User: The target is a response regulator from Alphaproteobacteria, possibly just one domain of it, and the binder is a nanobody.

Target sequence: MKFYLVDDDSNFVDVMTVLLEAAGHTVFADIAALPAISRIITKRPDCIITDMMMSEMNGLELCAELRTRDELKRAVIIMVSAKIDAHWHGRAKEAGADGYIEKPLNVETFVADVEKIIAGASRDGSDTPAAPEPSLPGRR

Starting nanobody: QVQLVESGGGLVQAGGSLRLSCAASGFTDDILLSAWYRQAPGKEREWVAAIDENGGITKYADSVKGRFTISRDNAKNTVYLQMNSLKPEDTAVYYCYVFDDYSYWGQGTQVTVSA

A model of the two together, with the target as the first chain:
Amino acid sequence: MKFYLVDDDSNFVDVMTVLLEAAGHTVFADIAALPAISRIITKRPDCIITDMMMSEMNGLELCAELRTRDELKRAVIIMVSAKIDAHWHGRAKEAGADGYIEKPLNVETFVADVEKIIAGASRDGSDTPAAPEPSLPGRR
Amino acid sequence: QVQLVESGGGLVQAGGSLRLSCAASGFTDDILLSAWYRQAPGKEREWVAAIDENGGITKYADSVKGRFTISRDNAKNTVYLQMNSLKPEDTAVYYCYVFDDYSYWGQGTQVTVSA
Repeated sequence: MKFYLVDDDSNFVDVMTVLLEAAGHTVFADIAALPAISRIITKRPDCIITDMMMSEMNGLELCAELRTRDELKRAVIIMVSAKIDAHWHGRAKEAGADGYIEKPLNVETFVADVEKIIAGASRDGSDTPAAPEPSLPGRR
Repeated sequence: QVQLVESGGGLVQAGGSLRLSCAASGFTDDILLSAWYRQAPGKEREWVAAIDENGGITKYADSVKGRFTISRDNAKNTVYLQMNSLKPEDTAVYYCYVFDDYSYWGQGTQVTVSA
């Protein structure tokens, strides 16, 4: 599968890249969200993994922007963050993320967790063609 | 202070063998993941092999499967790459990667395989 990583912490980009490449995947990455948008649209990755807390454009804003693009309607979006409470998980889901992985990464389970999110994602499940984003309360 | 010391590179004839070592020191947490990467002149860096904390899971790039073996010695905090049946296309700078909650890269060791 083709992955696109966006995280301004190069240590995290590095470990995720190693784990995904060792699992047989192709990996592209950017350390900044704004330059990443056009490259993500061009590369058409199967999965985008973004850090939530980035200074220029945060991962919630990036996820919402990517969800407006028809080219990426089938792409899986996964948030990664040190924020562990239900509020932040809810914010990620409202922005259009398919899953959430908490930092620090568990190197033994990271690839399996990513693959589980991808397998469980509904990519034809956009419910808000013209509205802002779907309400997370009461879905599923 | 965290340090990675790579050794074992050098010049070898095609069909020969080298063993690379990456000695890790100054780590406060267990090393959870180790890998070797390489970069040939004019090419992008590429992943070669990876090994987990316990040494039970090893992975290899297709280009090196059956020729290279990654291993680790937890008592010495050292990661090895045994390279057999070396080919001229294996010529590169080899980089050690180590992760313990933070990513560390070695400075690289040159491997040159002559025809």

Where is the site?

Advisor: It comprises the target's helical residues N11, D14, V15, T17, V18, L19, E21 and A22, plus loop residues V107 and E108, so it mixes hydrophobic and polar side chains. Numbering runs sequentially along each chain, with no antibody scheme. All structures and outcomes here are computed, not measured.

User: Does the D52N variant hold onto the target as well as the starting design?

Advisor: Yes, and it is predicted to hold better. In the binder's CDR2, D52 has no steady target contact, whereas N52 grazes the target's E108, and the pose shifts. Removing a negative charge near that glutamate may ease repulsion, though the contact is thin evidence. This becomes the best design so far, the baseline for the next variant.

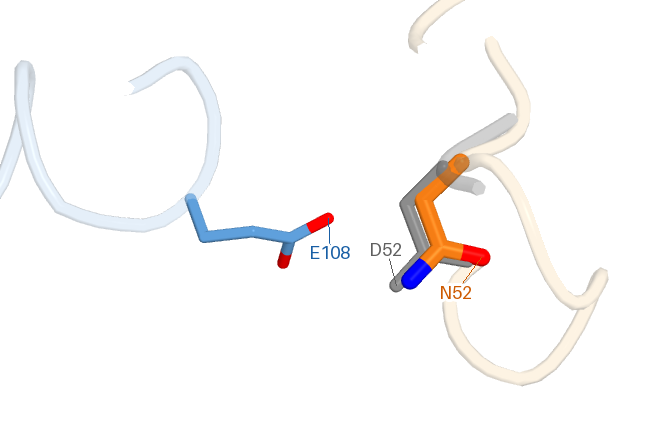
D52N near the target's E108, with the old side chain gray, the new one orange and target residues blue. These views use one predicted model apiece and draw its polar contacts as dashes; the text counts only contacts that most of the models share.

User: Suppose Y97W+Y102T is introduced. What happens to binding?

Advisor: Little change is predicted. Both positions are in CDR3. Y97 rests against the target's D14 and V18, and the larger tryptophan also reaches V15, while position 102 stays against the target's N11. The pose shifts, and the binder's S103 trades a hydrogen bond to N11's backbone for one to D14. The contacts seem rearranged with no net benefit, and neither mutation is kept.

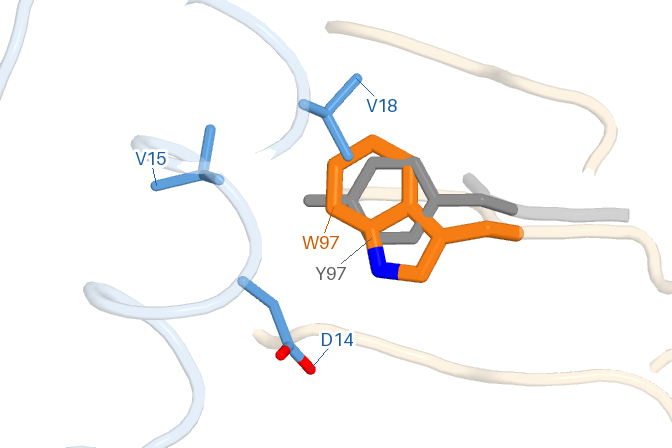
Y97W with the target's D14, V15 and V18.

User: Would swapping in N52K+Y97R be an upgrade?

Advisor: No, a large predicted downgrade, with no reliable placement on the target. The target's E108 and D14 might seem to invite positive charges, but arginine removes the ring that covers the target's hydrophobic V18. That is a plausible cost, though the lysine could also contribute. The pair is dropped.

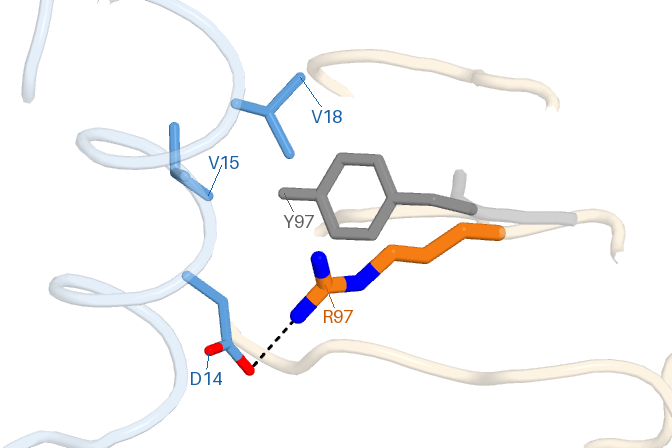
Y97R with the target's D14, V15 and V18.

User: After I57D+Y102N, does binding go down?

Advisor: No, predicted binding goes up. N102 keeps the tyrosine's contact with the target's N11 and adds a hydrogen bond, as two amides readily can. In CDR2, I57 only brushes the target's E108, and D57 puts a like charge near it, which would ordinarily be unfavorable. Neither mutation can be credited alone, but both join N52 in the best design so far.

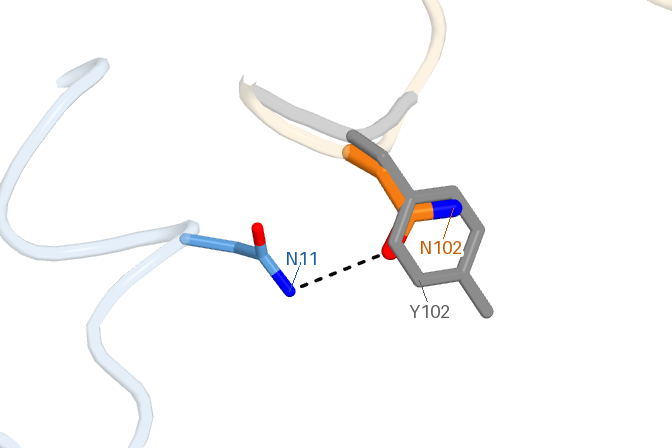
Y102N with the target's N11.

User: Consider L33I+F99L. Does it raise, lower or preserve binding?

Advisor: It lowers predicted binding sharply, leaving no dependable pose. Beforehand, L33 in CDR1 nestles against the target's V18 and L19, and F99 in CDR3 against its V15 and V107. Both replacements are hydrophobic, but isoleucine branches closer to the backbone and leucine lacks the broad ring. Shape probably matters at one or both positions, so L33 and F99 stay.

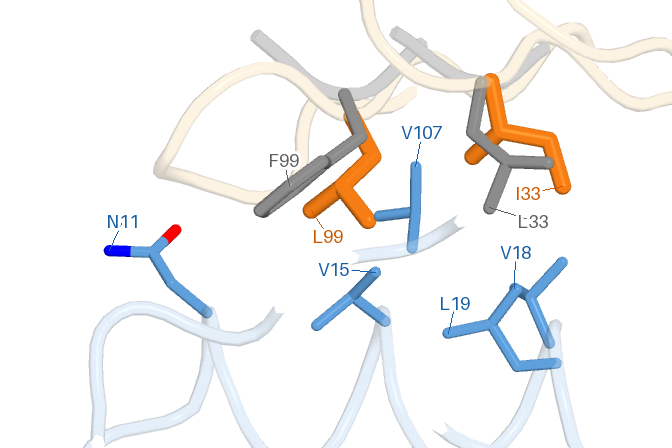
L33I+F99L laid onto the earlier design's pose, with the target's N11, V15, V18, L19 and V107.

User: Does the S103R variant hold on as well as the best design so far?

Advisor: No, it is predicted to hold far less well, and its position becomes uncertain. S103 in CDR3 fits against the target's N11 and D14, with hydrogen bonds to N11 that involve the backbones of both residues. Arginine probably cannot fit such close quarters, even with acidic D14 nearby. As a lone mutation, it shows that this position is sensitive, and serine stays.

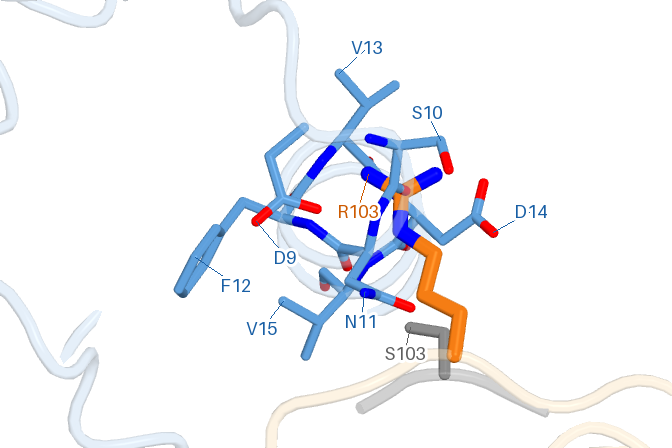
S103R laid onto the earlier design's pose, with the target's D9 through V15.

User: What would L32M+K59Y do to binding?

Advisor: It is expected to weaken. In CDR1, L32 only skims the target's V107, while methionine settles against it. In CDR2, Y59 keeps the lysine's contact with the target's A22, and reaches the target's tail to touch R140 and hydrogen-bond to G138's backbone. The added contacts do not explain the decline, although a possibly flexible tail may be a poor anchor. Neither mutation is kept.

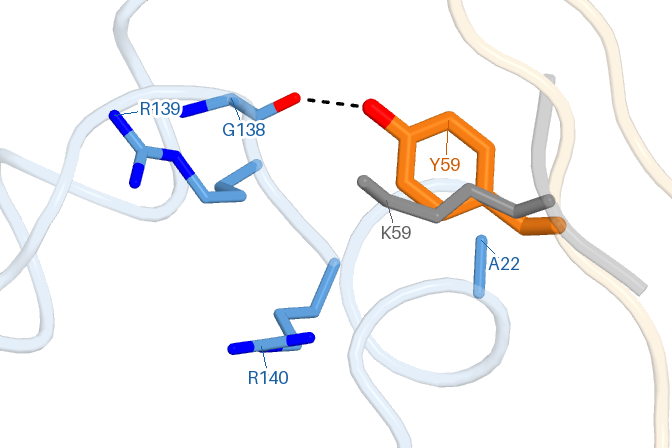
K59Y with the target's A22, G138, R139 and R140.

User: Suppose someone swaps in L33V+Y97N. Is that an upgrade?

Advisor: No, a steep downgrade in the prediction, with no trustworthy pose. In the best design so far, L33 covers the target's V18 and L19, while Y97 lies on its D14 and V18 and hydrogen-bonds to V15's backbone. Shortening both side chains probably uncovers V18 from two sides. Their separate costs are unknown, and both mutations are discarded.

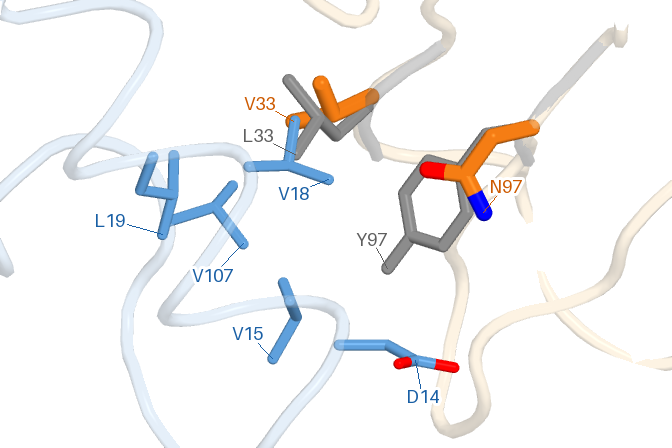
L33V+Y97N laid onto the earlier design's pose, with the target's D14, V15, V18, L19 and V107.

User: Does binding fall after D29N?

Advisor: No, it stays level in the prediction. Neither residue at this CDR1 position makes a lasting target contact. Unlike the same substitution at 52, removing this charge brings no apparent benefit, perhaps because it lies away from the target. D29 stays.

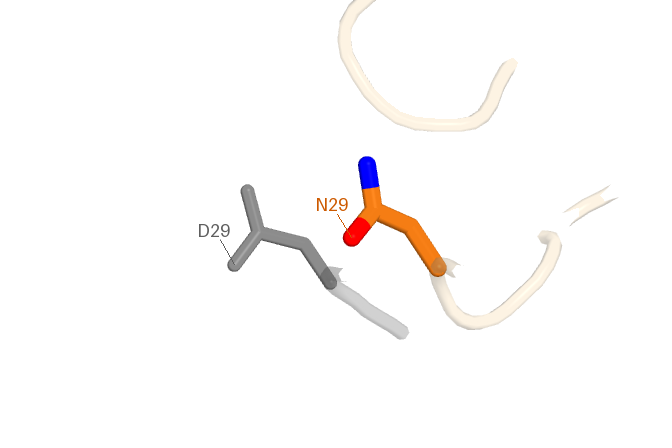
D29N, with no target residue close enough to be drawn.

User: Take G56S+D101G. Is binding raised, lowered or preserved?

Advisor: Raised, according to the prediction. Neither position 56 in CDR2 nor 101 in CDR3 touches the target steadily, before or after, so contacts do not explain the gain. Exchanging glycines changes the bends a loop can adopt, and losing an aspartate could help near an acidic site, but these are conjectures. Both mutations enter the best design so far, alongside N52, D57 and N102.

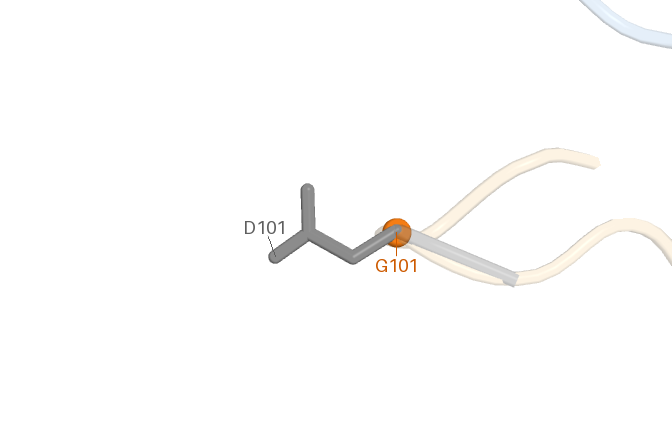
D101G, with no target residue near enough to be shown.

User: Does the Y97S+S103V variant still grip the target as well?

Advisor: No, its predicted grip is much poorer, and no convincing pose emerges. Serine cannot span the target's D14, V15 and V18 as Y97 does. Valine replaces S103's small polar side chain with a branched, nonpolar one beside the target's N11 and D14. Either change could undermine CDR3's fit, and neither is kept.

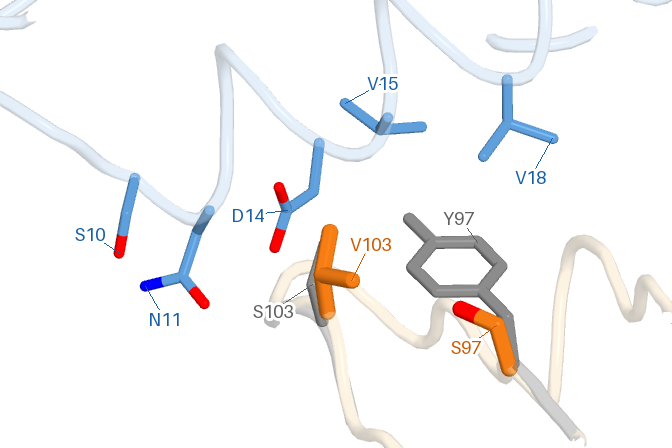
Y97S+S103V laid onto the earlier design's pose, with the target's S10, N11, D14, V15 and V18.

User: If N102S is introduced, what happens to binding?

Advisor: Probably very little, by the prediction. N102 lies against the target's N11 and hydrogen-bonds to it, whereas the shorter serine hardly reaches it. That bond therefore looks dispensable, which cautions against using it to explain the earlier gain from I57D+Y102N. With no improvement, N102 stays.

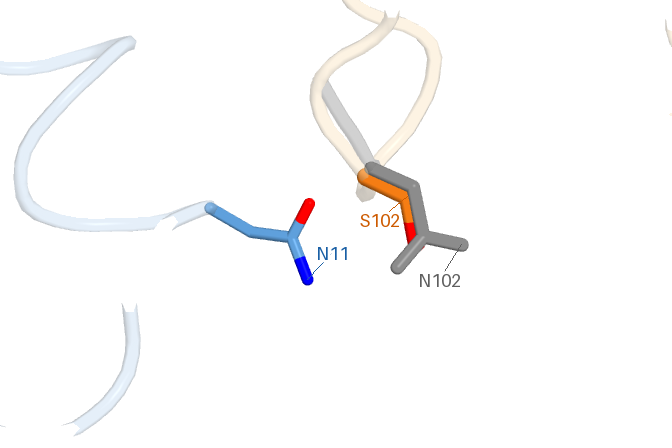
N102S with the target's N11.

User: Would K59I+Y97W be an upgrade?

Advisor: No, a major predicted downgrade. I59 still meets the target's A22. W97 lies on the target's D14, V15 and V18, but lacks the tyrosine's hydrogen bond to V15's backbone. The binder's S103 again switches its bond from N11's backbone to D14, and the binder's L33 loses contact with V18.

Tryptophan was tolerated in an earlier pairing, so it cannot simply be blamed. The cause could be losing K59, or a poorer fit for the larger ring in this design. Both mutations are dropped.

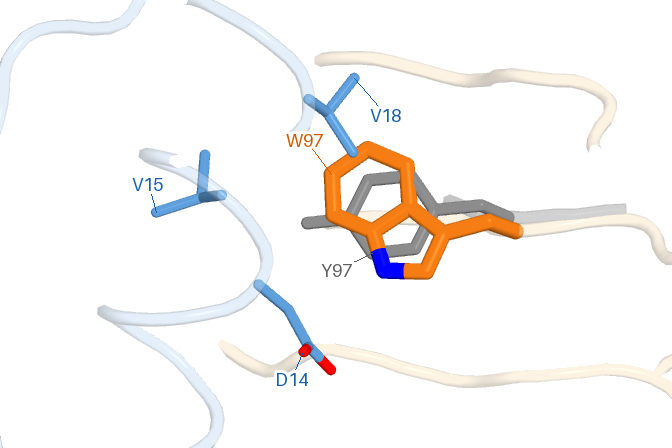
Y97W with the target's D14, V15 and V18.

User: With T58I+F99Y, does binding drop?

Advisor: No, predicted binding holds about steady. Position 58 in CDR2 makes no stable target contact either way. Y99 lies on the target's V15 and V107 just as phenylalanine does, suggesting that the shared ring does the work and the hydroxyl is tolerated. The binder's N102 no longer rests against the target's N11, at no evident cost. The pair is not carried forward.

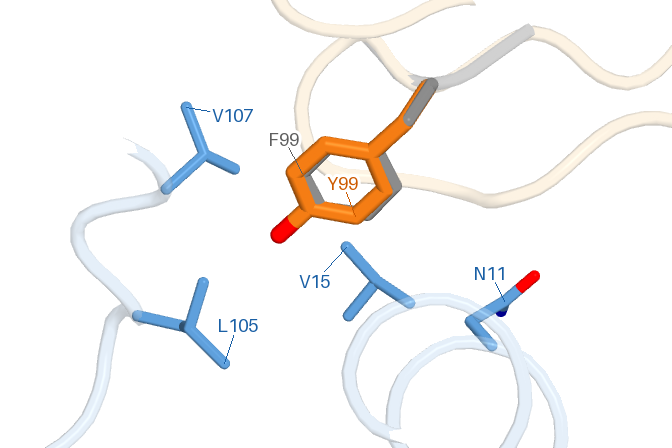
F99Y with the target's N11, V15, L105 and V107.

User: Consider A50V. Does it raise, lower or preserve binding?

Advisor: It preserves predicted binding. A50 in CDR2 just grazes the target's A22, and valine makes fuller contact. There seems to be room for a slightly larger side chain but little reward, perhaps because the binder's W47 and K59 already cover A22. Alanine stays.

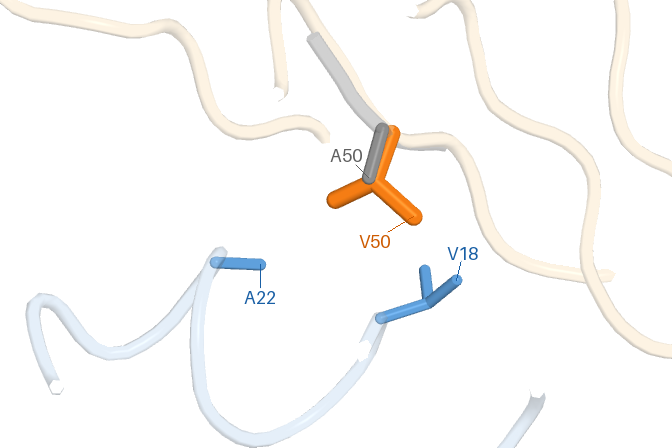
A50V with the target's V18 and A22.

User: Does the L32F+F99R variant hold on as well as the best design so far?

Advisor: No, it is predicted to hold far more weakly, with no settled pose. Arginine brings a charge to where F99 meets the target's hydrophobic V15 and V107, a likely mismatch. Phenylalanine at 32 also adds bulk where leucine lightly touches V107, so crowding may contribute. Neither is kept.

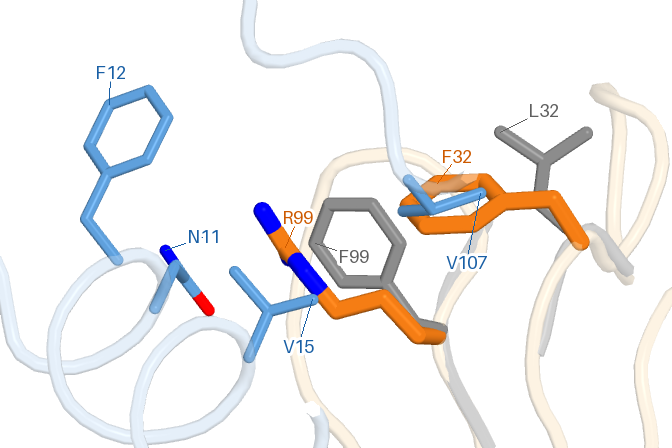
L32F+F99R laid onto the earlier design's pose, with the target's N11, F12, V15 and V107.

User: Suppose Y97V+N102T is introduced. What happens to binding?

Advisor: It is predicted to weaken. V97 scarcely reaches the target's V18, and loses the tyrosine's contact with D14 and bond to V15's backbone. T102 stays against the target's N11 without a hydrogen bond. The binder's A35 now meets V18, and its S103 gains bonds to N11 and D14 while losing the one to N11's backbone.

Since serine is tolerated at 102, losing Y97 is the likelier cause, though this variant does not isolate it. The pair is dropped.

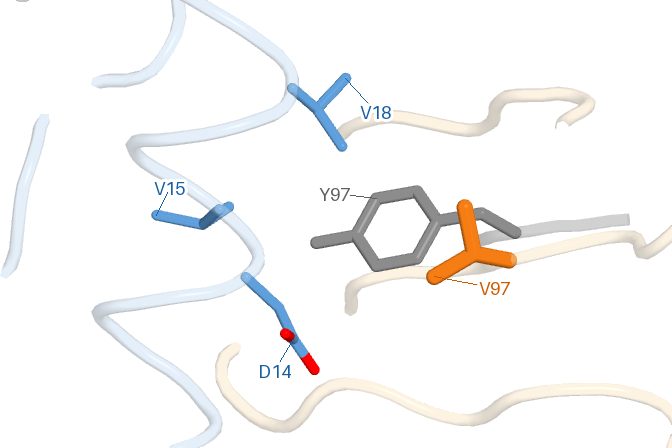
Y97V with the target's D14, V15 and V18.

User: Which design is best overall?

Advisor: The one carrying D52N+G56S+I57D+D101G+Y102N. It is predicted to bind far better than the start, with a confidently modelled interface.

Final nanobody: QVQLVESGGGLVQAGGSLRLSCAASGFTDDILLSAWYRQAPGKEREWVAAINENGSDTKYADSVKGRFTISRDNAKNTVYLQMNSLKPEDTAVYYCYVFDGNSYWGQGTQVTVSA

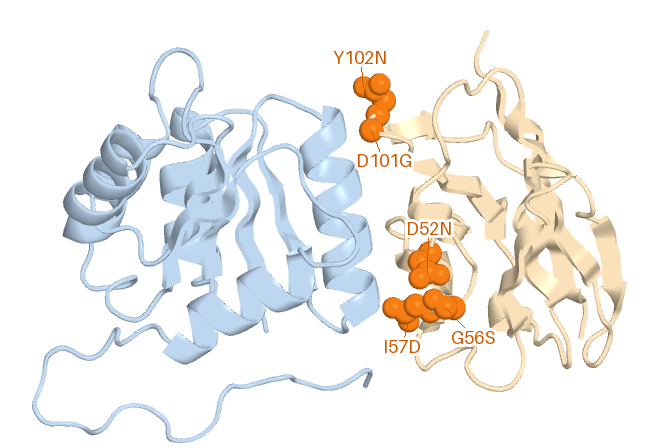
The whole final complex, with the target pale blue, the binder pale orange and side chains that differ from the start as orange spheres.

User: What does this target want from a binder?

Advisor: The predictions favor keeping its hydrophobic patch covered: leucine at binder position 33 on the target's V18 and L19, tyrosine at 97 across D14, V15 and V18, and phenylalanine or tyrosine at 99 on V15 and V107. They also favor small, polar S103 against the target's N11, while 102 accepts asparagine or serine.

The binder's framework contributes too, although no variant tests it. Y37 touches the target's V18 and hydrogen-bonds to E21, W47 lies on E21 and A22, and W105 hydrogen-bonds to D14. K59, beside the target's A22, is best retained, since both variants replacing it fare worse.

The predictions disfavor arginine at 103 and, with the caveat that these come from paired mutations, smaller side chains or arginine at 97 and 99, and isoleucine or valine at 33. Extra contacts alone are no guarantee of improvement. The predicted gains come from CDR2 and CDR3 changes around the edge of the interface, with the central side chains left intact.